Substitutions in a minibinder against a Bacteroides carboxypeptidase-like regulatory domain

The target is a carboxypeptidase-like regulatory domain-containing protein from unclassified Bacteroides.

Target sequence: MKTIILSLTLALSMSFSLNASNKTSNEKKSAMKETAAIESVENAEAVFTLNGTVYDPNENEALSGACIEIDGKKYYSDLSGNFNIPSLRKGKYTVSVNFISYQSQTVEVDLSKNETIEIAIRQL

Starting design, an 83-residue minibinder: SDDERFEEFFAILDMHYEEGNPKEALEALVNFIGELNIEEIKKDPALRKFLRHYLRGFKNLYQAAGEESEDFRYVEKLLKILD

The starting design rests on the target through helices 1 and 4. In helix 1, F10, A11 and D14 gather around target Y76, while D14 and E18 pair with target K74. Helix 4 runs from target L79 past E61 to the hydrophobic loop residues F99 and I100.

All structures and binding effects here are computed estimates that experiments have yet to confirm. Each design is built from and compared with the reference, the best design so far. Substitutions are always in the binder.

1. Predicted affinity following A46->V, K49->H and H53->N turns out lower. In the reference, these helix 4 positions touch target L79 and E61, and H53 also lies against target L63 and F99. The variant has no reliable pose, so shortening the side chains facing E61 is only a possible cause.

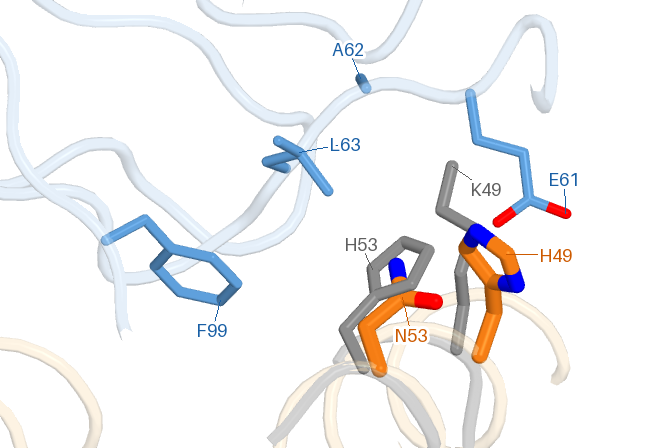
H53->N and K49->H near target E61, L63 and F99, overlaid on the earlier pose, with old side chains gray, new ones orange and target residues blue. In every panel, a dashed line is a polar contact in that particular model; the text goes by what most predictions agree on, which may be fewer bonds.

2. According to the prediction, E18->N, H53->R and F58->M make the binder better at holding the target. R53 replaces histidine's hydrogen bond to target E61 with salt bridges to E59 and E61, and lies along L63, F99 and Y102. A long, positive side chain plausibly suits this acidic edge beside a hydrophobic patch. M58 keeps the contact with target I100, while N18 gives up the salt bridge to K74. The pose shifts, and binder R56 also pairs with target E59. All three substitutions carry forward.

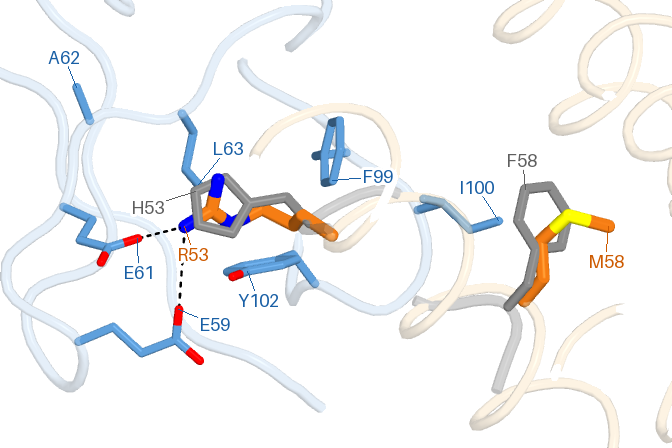
H53->R and F58->M beside target E59, E61, F99 and I100.

3. With F10->Y and K49->R, the modelled association seems to deteriorate. F10 sits against target G65 and Y76, where an added hydroxyl might be hard to accommodate, and K49 only grazes target E61. Without a dependable pose for the variant, the cause stays open.

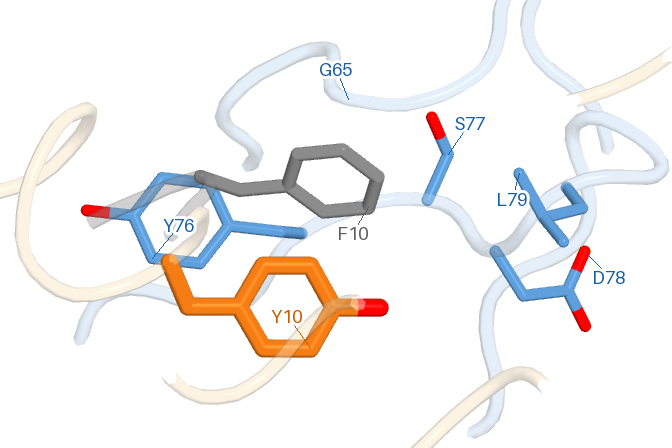
F10->Y near target G65 and Y76.

4. For F10->Y with R53->H, the computed consequence for complex formation is a large loss. No trustworthy pose emerges. Histidine is shorter than arginine and mostly neutral, so it probably cannot maintain the salt bridges to target E59 and E61, though F10->Y may share the blame.

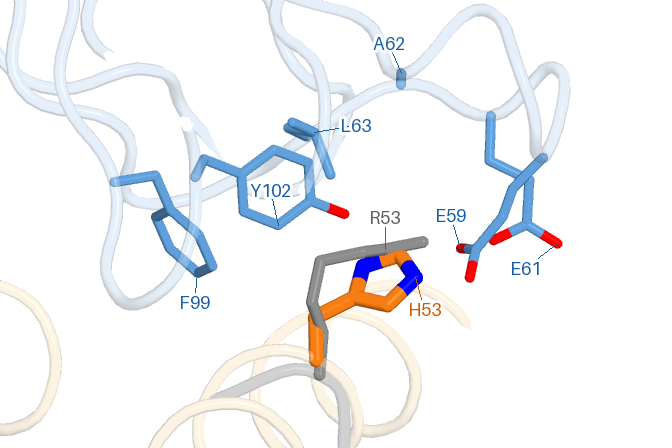
R53->H near target E59, E61 and F99, overlaid on the earlier pose.

5. With A11->R and R73->E, the predicted hold on the target tightens greatly. R11 touches target Y76 as alanine does, but its long side chain may cover more of the ring. Position 73, in helix 5, makes no lasting target contact with either residue, and binder R56 loses its salt bridge to target E59. The contacts do not explain so large a gain. This design becomes the reference.

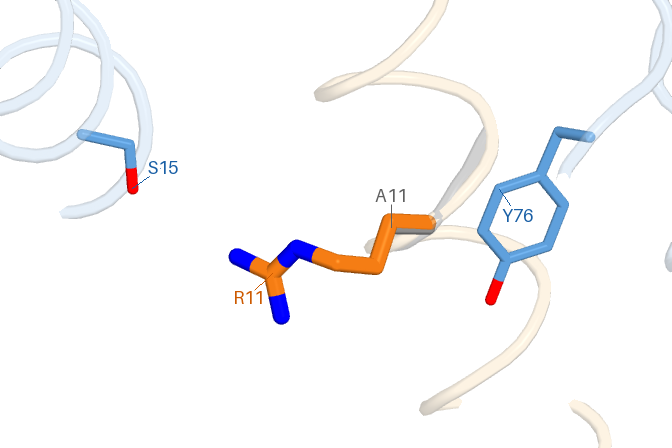
A11->R beside target Y76, with the old binder overlaid on the new pose.

6. Computed affinity following E7->Q, Y17->L and N60->K turns out higher. In a shifted pose, Q7 goes from skimming target Y76 to resting against it and hydrogen bonding to its backbone, which an amide can do as a donor. K60 reaches further than asparagine, meeting target S101 and hydrogen bonding to Q123. L17 preserves the hydrophobic contact with target I100. The new polar contacts may account for the gain, and all three substitutions are kept.

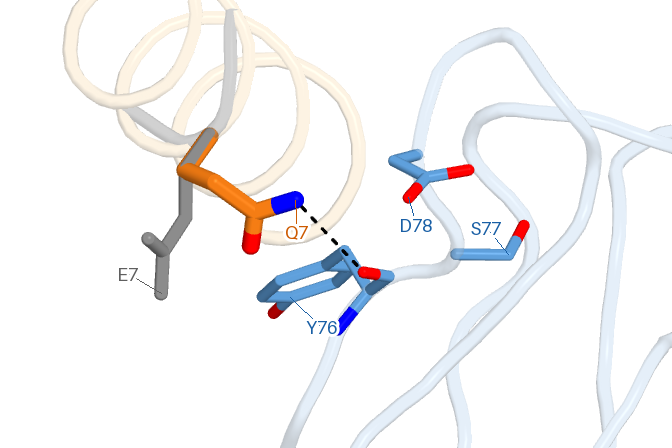
E7->Q beside target Y76, S77 and D78, with the old binder overlaid on the new pose.

7. On this reference, F10->Y and K49->R are predicted to make the binder worse at holding the target. Y10 keeps phenylalanine's contacts with target G65 and Y76. K49, however, has a salt bridge to target E61 in the reference, and R49 hardly reaches that residue. The same charge evidently does not guarantee the same pairing.

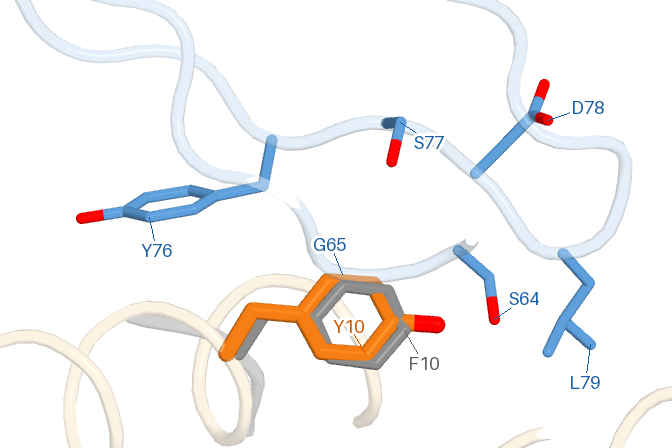
F10->Y beside target S64, G65 and Y76.

8. With F10->Y, A46->K and K49->R, the predicted association seems to weaken. The pose moves, and K46 lies against target L79 and hydrogen bonds to S80, improving on alanine's faint touch. Y10 keeps its neighbours, but R49 again lacks the salt bridge to target E61. Adding K46 does not rescue the pair from design 7.

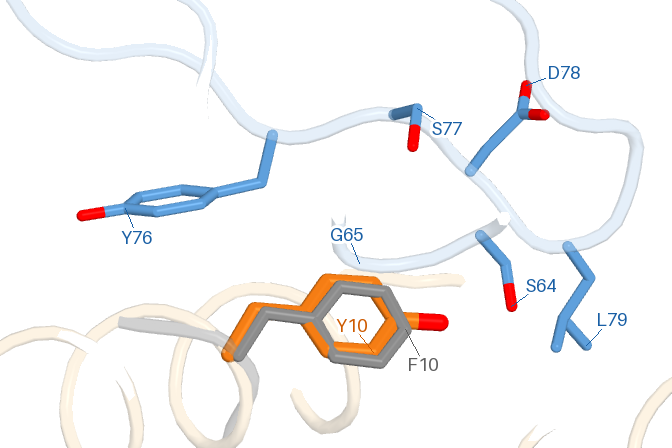
F10->Y beside target G65, Y76 and L79, with the old binder overlaid on the new pose.

9. Combining F10->Y, E27->I and E67->I brings a large loss in predicted complex formation. Y10 still meets target G65 and Y76, and neither isoleucine, in helix 2 or in a loop, has a stable target contact. Elsewhere, binder Q7 no longer rests against target Y76, and binder L61 leaves I100. Replacing charged residues with hydrophobic ones may disturb the binder itself, but that is conjecture.

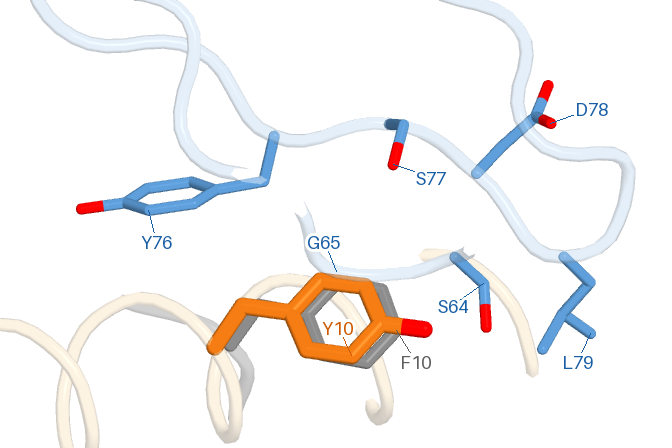
F10->Y near target G65, Y76 and S77.

10. With G20->V and A46->M, the modelled hold loosens. M46 makes fuller contact with target L79 than alanine does, V20 loses glycine's marginal touch on target I5, and the pose shifts. The contacts offer little explanation. Position 20 is in a loop, which may need backbone angles that glycine allows and valine resists.

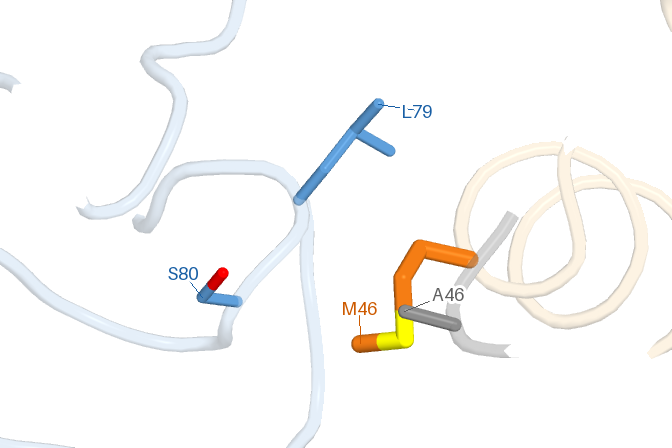
A46->M beside target L79 and S80.

11. Expected affinity following D14->V, N18->S and K49->R turns out far lower, and the binder has no well-defined pose. In the reference, D14 touches target C67, forms a salt bridge with K74 and hydrogen bonds to Y76. Valine can supply neither polar interaction. N18 is peripheral, so D14->V is the leading suspect, although the bridge from K49 to target E61 is also at stake.

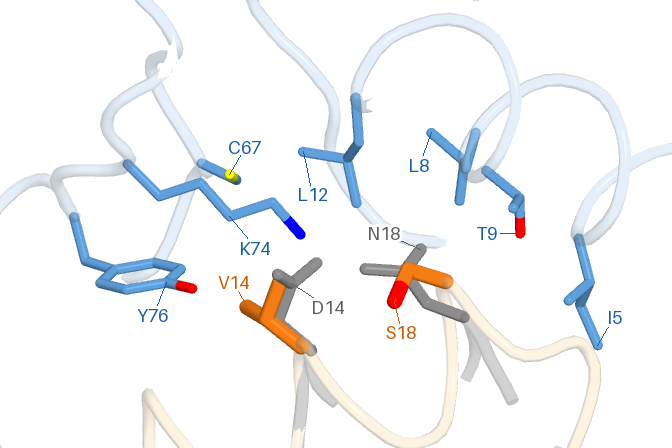
D14->V and N18->S near target C67, K74 and Y76, overlaid on the earlier pose.

12. According to the prediction, F6->Q and A46->K leave the binder better at holding the target. Q6 retains phenylalanine's contact with target L79. K46 lays its aliphatic stem against L79 and hydrogen bonds to target S80, a good chemical match for adjacent nonpolar and polar residues. As the pose shifts, binder L47 also meets L79. Neither substitution is isolated, and both enter the reference.

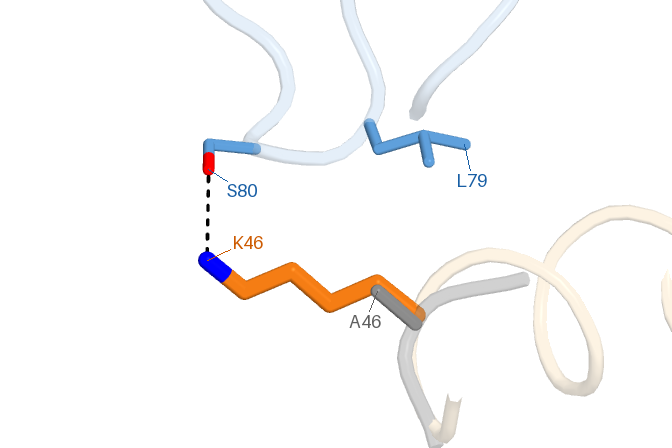
A46->K beside target L79 and S80, with the old binder overlaid on the new pose.

13. With D44->S, K49->I and Y54->F, the computed association seems to hold about steady. In a shifted pose, F54 keeps tyrosine's contacts with target F99 and I100, suggesting that the hydroxyl is dispensable. Loop position 44 stays at the fringe of target L79. I49 forfeits the salt bridge to target E61, so that bridge is either not essential or offset here. The reference stays.

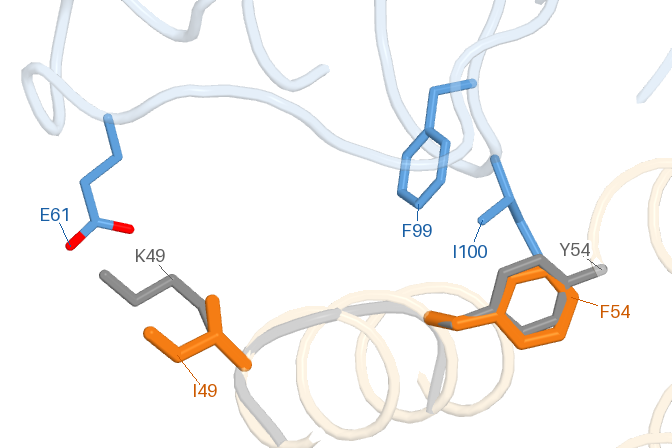
Y54->F and K49->I beside target E61, F99 and I100, with the old binder overlaid on the new pose.

14. The computed effect of E27->K and Y54->V on complex formation is a loss. V54 still touches target F99 but no longer reaches I100, while K27 drops a marginal contact with target M1. The pose shifts, and binder Q7 and K60 no longer rest against target Y76 and S101, respectively. Taken with design 13, this suggests that position 54 needs the reach of an aromatic ring.

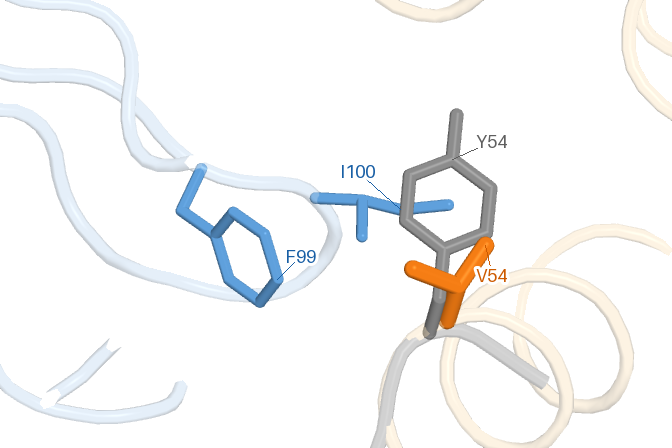
Y54->V beside target F99 and I100.

15. With R11->I, N31->W and L61->S, the predicted hold loosens sharply. I11 still meets target Y76, and W31, in helix 2, picks up target T9. The small, polar S61 loses leucine's contact with target I100 and only brushes S101. In the altered pose, binder L47 also leaves target L79. Uncovering I100 and removing the arginine are both plausible costs.

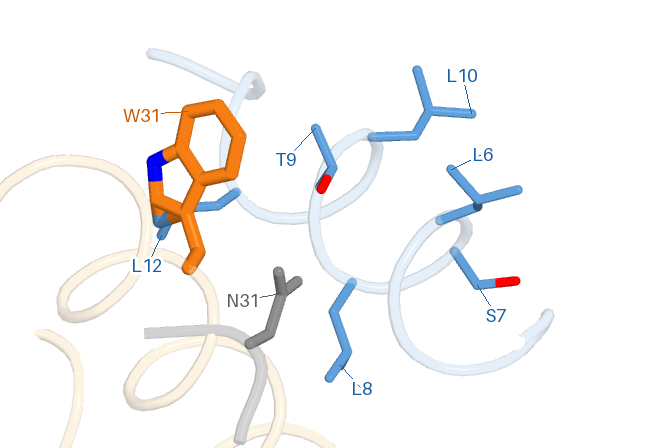
N31->W near target L8, T9 and L10.

16. On the present reference, predicted affinity following F10->Y and K49->R turns out far lower. The residues replaced contact target G65, Y76 and E61, but the variant has no reliable pose to show what becomes of those contacts. The pair is therefore unfavorable on each reference tried.

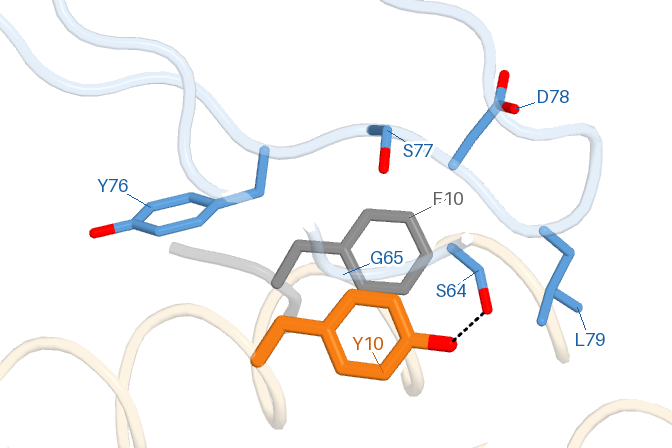
F10->Y near target S64, G65 and Y76.

17. According to the prediction, F10->Y and L47->Q make the binder about as good at holding the target as before. The pose shifts, Y10 adds target S64 to its contacts with G65 and Y76, and Q47 stays against target L79 as leucine does. Tyrosine can thus be tolerated at position 10 and may not alone explain the earlier losses. The reference stays.

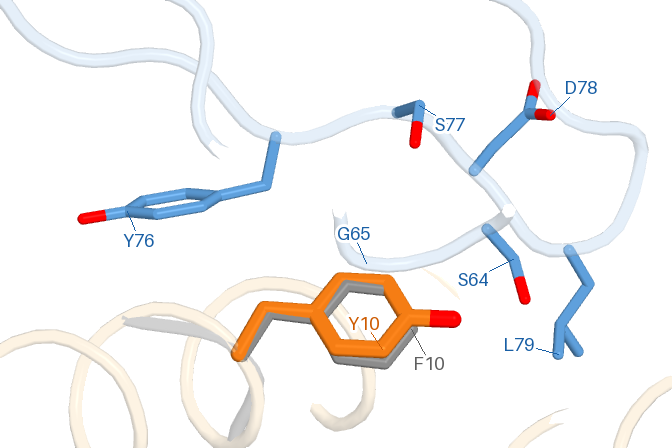
F10->Y beside target S64, G65 and Y76, with the old binder overlaid on the new pose.

The best design overall is design 12, which has a confidently modelled interface and is predicted to bind far better than the start. It carries F6->Q, E7->Q, A11->R, Y17->L, E18->N, A46->K, H53->R, F58->M, N60->K and R73->E.

Final sequence: SDDERQQEFFRILDMHLNEGNPKEALEALVNFIGELNIEEIKKDPKLRKFLRRYLRGMKKLYQAAGEESEDFEYVEKLLKILD

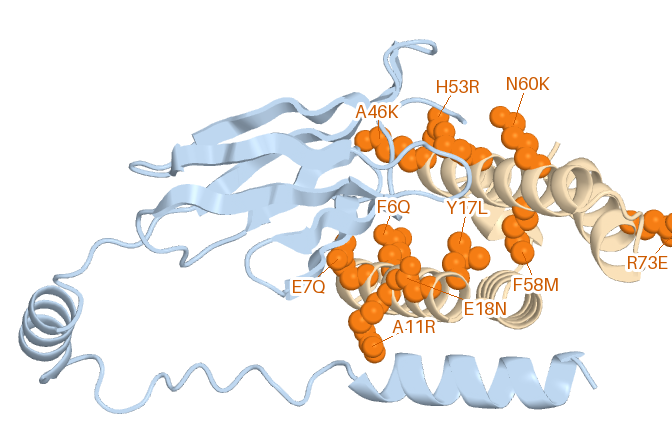
The final complex, with the target pale blue, the binder pale orange and side chains that differ from the start as orange spheres.

Because the substitutions come in groups, preferences at single positions are inferences. On helix 1, the predictions favor surrounding target Y76 with a hydrogen bond donor at 7, phenylalanine at 10, arginine at 11 and aspartate at 14, which also pairs with target K74. On helix 4, they favor arginine at 53 and lysine at 49 facing the acidic patch of target E59 and E61. Lysines at 46 and 60 suit the polar edges at target S80 and Q123. Target F99 and I100 call for hydrophobic cover from aromatic residues at 50 and 54 and from leucine or methionine at 17, 58 and 61.

The predictions disfavor designs that remove the charge at 14 or 53, shrink 54 or 61, or put arginine at 49. Tyrosine at 10 never appears in an improved design, and neither do the hydrophobic replacements outside the main interface, at 20, 27, 31 and 67.